Redesigning a minibinder against a bacterial TIGR04076 family protein

The starting design is a helical minibinder that lays its second and third helices against a bacterial TIGR04076 family protein.

Target sequence: MKKVKITVVKCGWNQELVDKYATPGLKPCDYNTEGMTFISNGWQKPAGLCDNAWKSMMEYVFALSHGAENFYDGELKNRNAFVASCNDGFRPVSFLIEAMDEDADQMFE

Starting binder: GEEVESFRENLREFIEVFKRGGDPDAALQKLGLYMRRFQMLVERGKMTDEEKKEAMKLLEEFARAIIKRYEERRRRQ

Co-folded model of the target and the binder:
């Protein structure tokens, strides 16, 4: 298995939806800052990554660690990558997920 | 236990059906569901070390079958 790099590439804020549907005082995501980077061994959530984000990406991380390419007929310029987001409809955070050349190989032994 | 055996049996059956023909995009979503179920069983202490290894081998087999299907689709493009 290959290591997988996860990078926060955009901290979103759906102002129109917040104005229409959110209660007063909703704040931007405070877990993530653009440029933050995490390294996964392919199957484990790296320390510090948001649980909701992990649940939205774990199958892509696992597949990338096994050499997956061209998800969904090649939506990404990098063939060994994916872009995922957390499941927050007001404050979606987007992550770039990239297969690395470095081996992880630390699953169950 | 019984939850773990049911999980592995369902996963094995789905992999066999997928290998006969299936959409790799939909299969990725299914892989995600099985991986989430696997992790929940681990977190609840429902799996022995041997059961974890066996389940992970199935998940790897599924991932490799999906990867192969994407490669086949790419070659036709």
């Amino acid at each position: 298995m290959k290591k997988v790099k996860i990078t926060v590439v955009k901290c979103g804020w759906n102002q129109e939806l917040v104005d229409k549907y959110a209660t007063p005082g909703l704040k931007p995501c405070d877990y993530n800052t653009e440029g933050m980077t995490f390294i996964s061994n392919g199957w484990q959530k790296p320390a510090g990554l948001c649980d909701n984000a992990w649940k939205s990406m774990m199958e892509y991380v696992f597949a990338l660690s096994h050499g997956a390419e061209n998800f969904y007929d090649g939506e990404l310029k990098n063939r060994n990558a994916f872009v995922a987001s957390c499941n927050d409809g007001f404050r979606p955070v987007s992550f770039l997920i990239e297969a690395m050349d470095e081996d992880a190989d630390q699953m169950f032994e | 236990g019984e939850e773990v055996e049911s999980f592995r049996e369902n996963l094995r059956e789905f992999i066999e059906v997928f290998k006969r023909g299936g959409d790799p995009d939909a299969a990725l979503q299914k892989l995600g569901l099985y991986m989430r179920r696997f992790q929940m069983l681990v977190e609840r202490g429902k799996m022995t070390d041997e059961e974890k290894k066996e389940a992970m081998k199935l998940l790897e087999e599924f991932a490799r079958a999906i990867i192969k299907r994407y490669e086949e689709r790419r070659r036709r493009q």

The binder covers the target helix bearing Met58, Glu59 and Phe62 and reaches the loops around it, including target Trp43, Phe71 and Phe108. Nothing here is measured in a lab: structures and outcomes alike are computed. Each mutant edits the running best, initially the starting design, and is compared with it.

1. R64I replaces binder Arg64, which only grazes target His66. Is predicted binding improved? Result: No, it is on a par, and the edit is not kept. Isoleucine also just brushes His66, so this position probably contributes little.

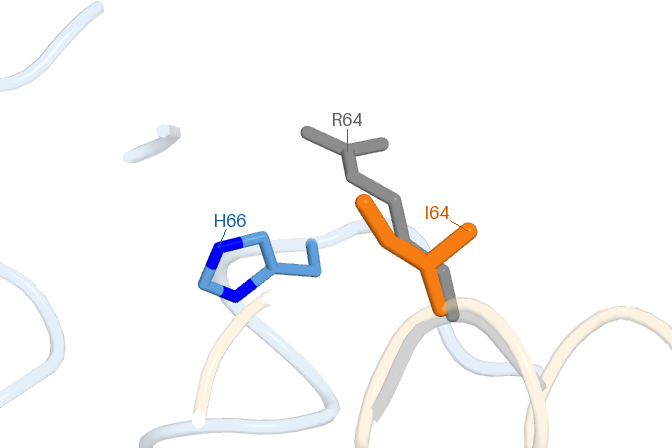
R64I beside target His66, with the old side chain gray, the new one orange and target residues blue. These views use one predicted model apiece and draw its polar contacts as dashes; the description keeps to bonds found in a majority of the models.

2. Binder Arg73 forms a salt bridge with target Asp73. Does R73Y reduce predicted affinity? Result: Yes, it seems to decrease, and arginine stays. Tyrosine finds no steady contact, suggesting that a bulky, neutral ring suits this acidic spot poorly.

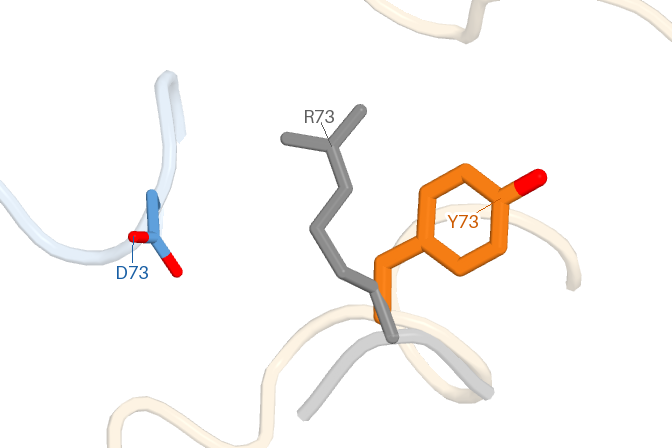
R73Y with target Asp73.

3. Binder Met35 rests against target Met58, Glu59 and Phe62. Is M35Y likely to strengthen binding? Result: No, it is predicted to weaken it greatly and is discarded. The binder can no longer be placed with confidence. A rigid ring may be too large for the space methionine occupies.

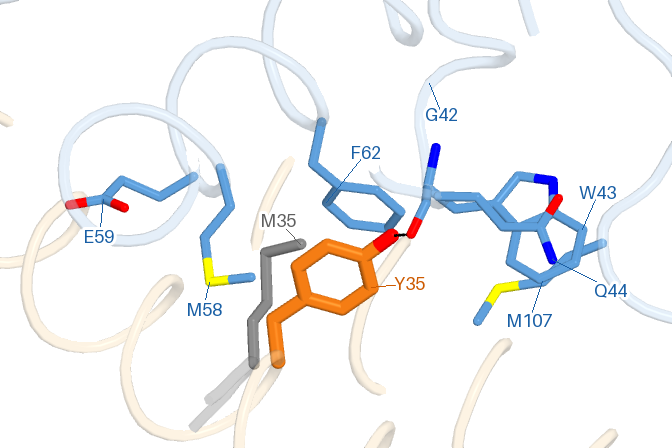
M35Y with target residues including Trp43, Met58, Glu59 and Phe62.

4. Y70F removes the hydroxyl from binder Tyr70, which leans on target Phe71. Does modelled binding improve? Result: No, it declines, and the edit is dropped. Phenylalanine still meets Phe71, so the contacts leave the loss unexplained.

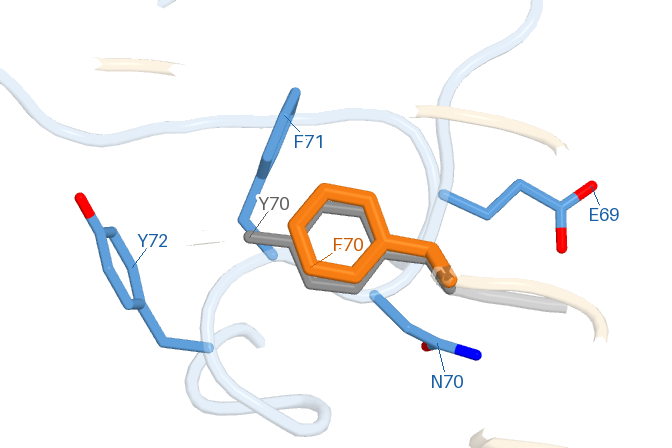
Y70F with target Glu69, Asn70, Phe71 and Tyr72.

5. Binder Lys52 lies against target Phe108, and binder Gln77 hydrogen-bonds to target Asp73. Do K52L and Q77E together reduce predicted affinity? Result: No, it seems steady, and neither is kept. Leucine touches target Met107 as well as Phe108, while glutamate puts a negative charge near Asp73. A gain and a loss may cancel, or both may matter little.

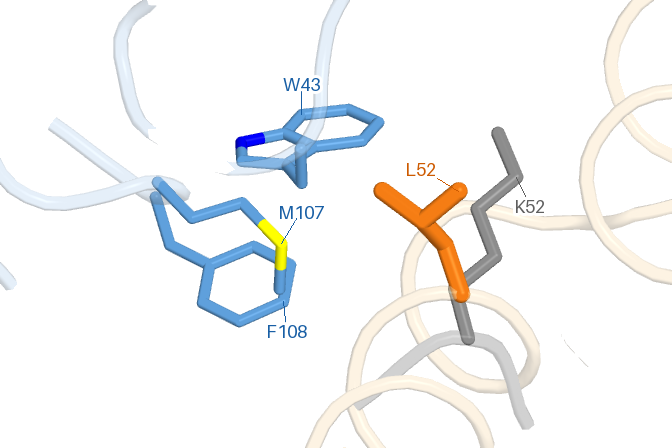
K52L with target Trp43, Met107 and Phe108.

6. Binder Gly32 scarcely reaches target Glu59. Is G32D likely to strengthen binding? Result: No, the prediction is weaker, and glycine stays. Aspartate touches target Trp43 and hydrogen-bonds to target Gln44, but the binder shifts, losing contacts with target Phe71 and Tyr72 and between its Met35 and target Met58. The original pose may have no room for an acidic side chain here.

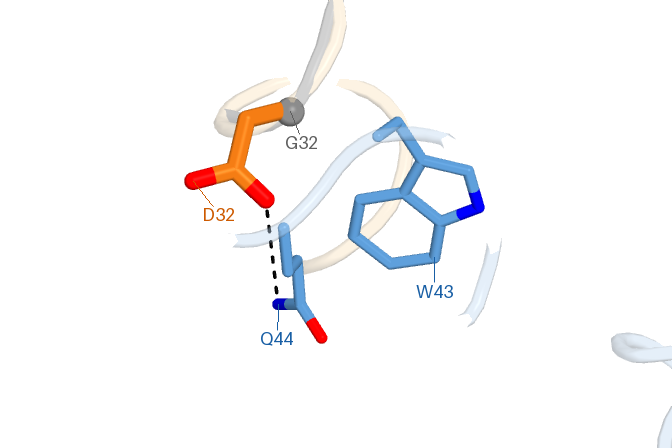
G32D with target Trp43 and Gln44, the old binder overlaid on the new pose.

7. A63V enlarges binder Ala63, which sits against target Phe62. Is predicted binding improved? Result: Yes, it improves, and this mutant becomes the running best. Valine retains Phe62 and also reaches target Ala63 and His66. Its extra methyl groups probably fill spare room along the target helix.

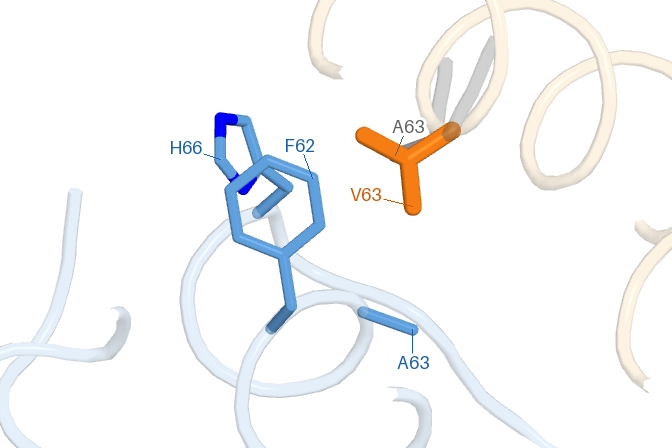
A63V with target Phe62, Ala63 and His66.

8. In the running best, binder Tyr70 only skims the target loop from Glu69 to Tyr72. Does Y70M reduce predicted affinity? Result: No, it seems to increase, and the edit is carried forward. Methionine settles against target Phe71, and binder Asp25 and Gln29 gain hydrogen bonds to target Tyr72, although binder Leu31 and Phe38 lose contacts. Phenylalanine also touched Phe71, so the advantage may lie in flexibility, letting the loop fit more closely.

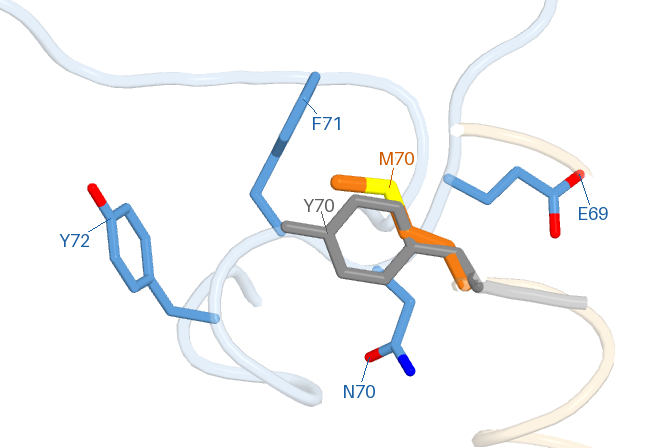
Y70M with target Glu69, Asn70, Phe71 and Tyr72.

9. Binder Leu28 nestles among target Glu59, Tyr60, Ala63 and Phe71. Is L28K likely to strengthen binding? Result: No, weaker binding is predicted, and leucine stays. Lysine makes only glancing contacts, and the hydrogen bonds to target Tyr72 disappear. Despite the nearby glutamate, this largely nonpolar patch seems to prefer an uncharged partner.

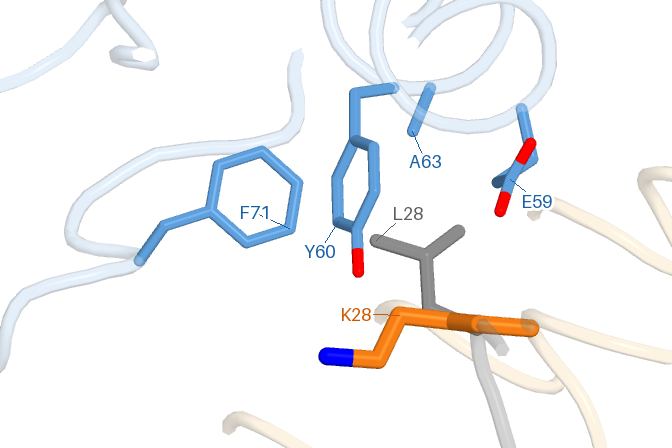
L28K with target Glu59, Tyr60, Ala63 and Phe71.

10. K53I replaces binder Lys53, which touches target Phe108. Does computed binding improve? Result: No, it is comparable, and the edit is set aside. Isoleucine meets the same ring, perhaps offering little beyond what the carbon chain of lysine supplies.

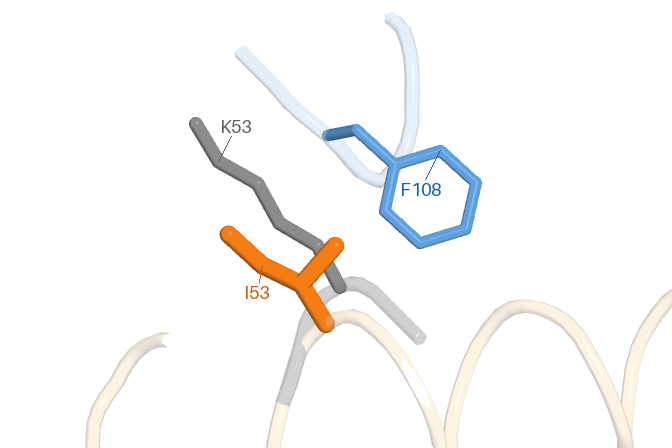
K53I with target Phe108.

11. Binder Arg36 forms a salt bridge with target Glu59, hydrogen-bonds to the backbone of target Lys55 and touches target Met58. Binder Met56 lies among target Trp43, Phe62, Met107 and Phe108. Do R36E and M56F together reduce predicted affinity? Result: No, it seems to rise, and both join the running best. Glutamate retains only the Met58 contact. Phenylalanine keeps methionine's partners and adds target Met1, while binder Met35 and Phe38 gain contact with Trp43. Fuller packing of this aromatic cluster may outweigh the lost polar bonds, but neither edit is tested alone.

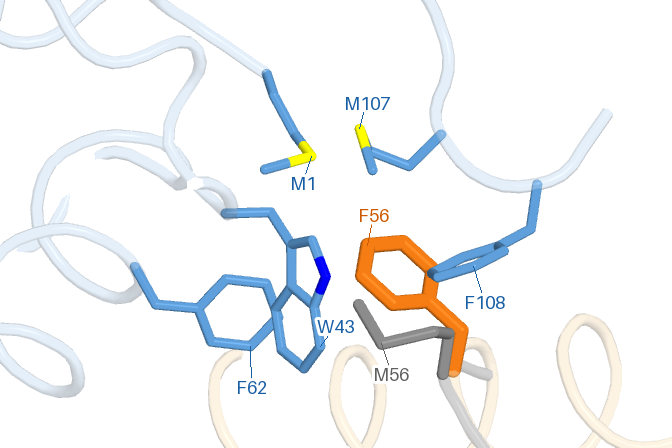
M56F with target Met1, Trp43, Phe62, Met107 and Phe108.

12. Binder Arg69 has no lasting contact with the target. Is R69Q likely to strengthen binding? Result: No, it is predicted to be neutral and is not kept. Glutamine also finds no partner, which probably explains the indifference.

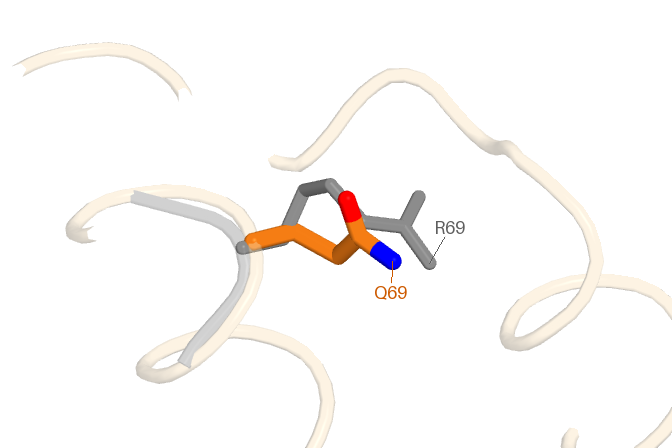
R69Q, with no target residue near enough to draw.

13. Binder Met35 now touches target Trp43, Met58, Glu59 and Phe62, while binder Asp49 has no steady partner. Do M35L and D49N improve predicted binding? Result: No, it stays level, and neither is adopted. Leucine loses Trp43 but holds the others, and asparagine stays clear of the target. Position 35 seems to accept a medium aliphatic side chain more readily than tyrosine's ring.

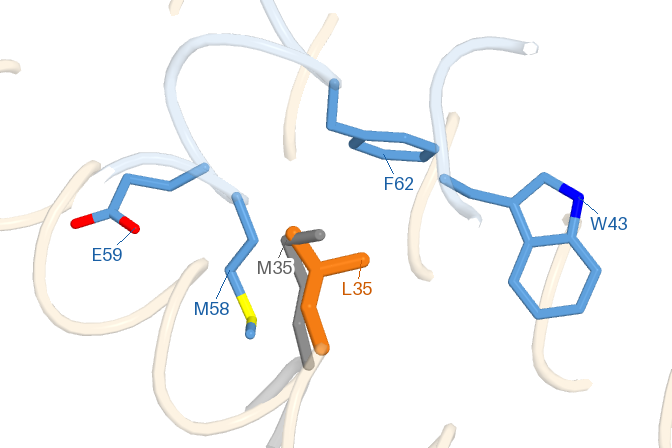
M35L with target Trp43, Met58, Glu59 and Phe62.

14. Binder Val42 makes no consistent contact with the target. Does V42I reduce predicted affinity? Result: No, it seems unchanged, and valine stays. The longer isoleucine reaches target Phe108, but this added contact is apparently too peripheral to matter.

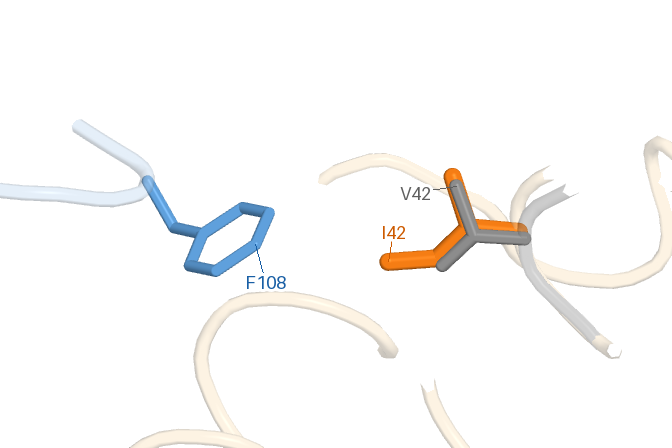
V42I with target Phe108.

15. Binder Arg73 now hydrogen-bonds to the backbone of target Asn70 and touches target Asp73. Binder Arg74 lies against the similarly charged target Arg79. Are R73H and R74T likely to strengthen binding? Result: No, the pair is predicted to be neutral and is left out. Histidine only brushes Asp73, while threonine hydrogen-bonds to Asn70. Relief of charge repulsion may offset the lost arginine contacts, though the edits cannot be separated.

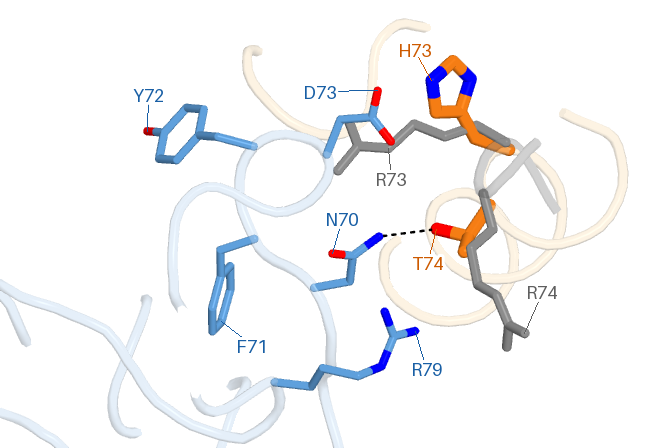
R74T and R73H with target Asn70, Phe71, Tyr72, Asp73 and Arg79.

16. K19R changes binder Lys19, on the first helix and without a steady target contact. Is modelled binding improved? Result: No, it is about the same, and lysine stays. Arginine preserves the charge and likewise sits away from the target, so it probably has little to influence.

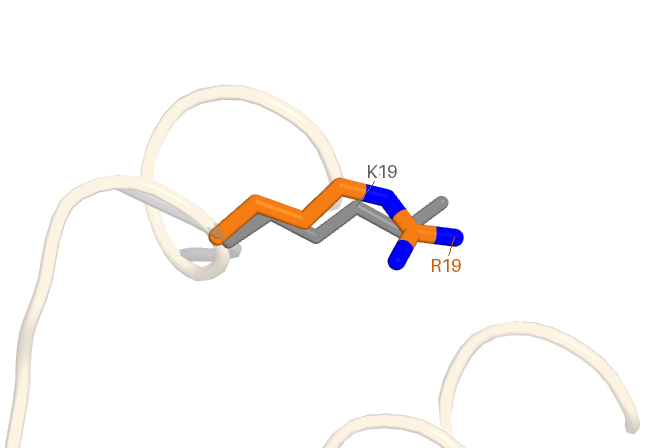
K19R, with no target residue close enough to show.

The overall best design carries A63V, Y70M, R36E and M56F. It has a confidently modelled interface and is predicted to bind far better than the start.

Final binder: GEEVESFRENLREFIEVFKRGGDPDAALQKLGLYMERFQMLVERGKMTDEEKKEAFKLLEEFVRAIIKRMEERRRRQ

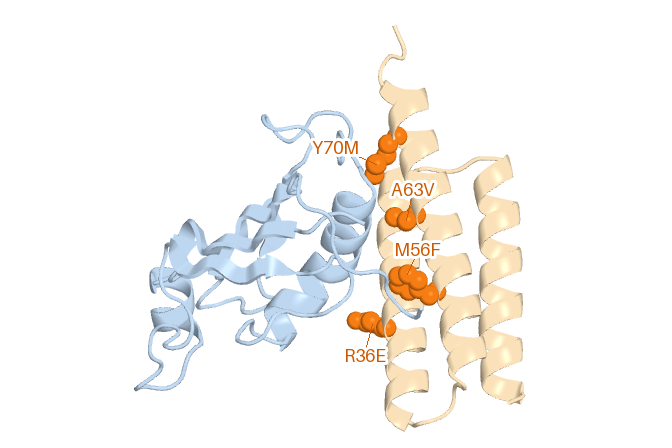
The final complex, with the target pale blue, the binder pale orange and side chains that differ from the start as orange spheres.

The predictions favor close nonpolar packing around the target helix and its neighboring loops. They favor leucine at binder position 28 against target Tyr60 and Phe71, methionine or leucine at 35 against target Met58 and Phe62, valine at 63 beside target Phe62 and His66, and flexible methionine at 70 against target Phe71. Phenylalanine at 56 appears to suit the cluster of target Trp43, Phe62, Met107 and Phe108, though its support comes only together with R36E. Polar contacts border this core, with binder Asp25 and Gln29 meeting target Tyr72, and binder Glu60 meeting target His66.

The predictions argue against lysine at binder position 28, aspartate at 32, phenylalanine at 70, tyrosine at 73 and, most strongly, tyrosine at 35. They suggest little gain from extra nonpolar contact at the edge near target Phe108, or from editing residues that do not reach the target.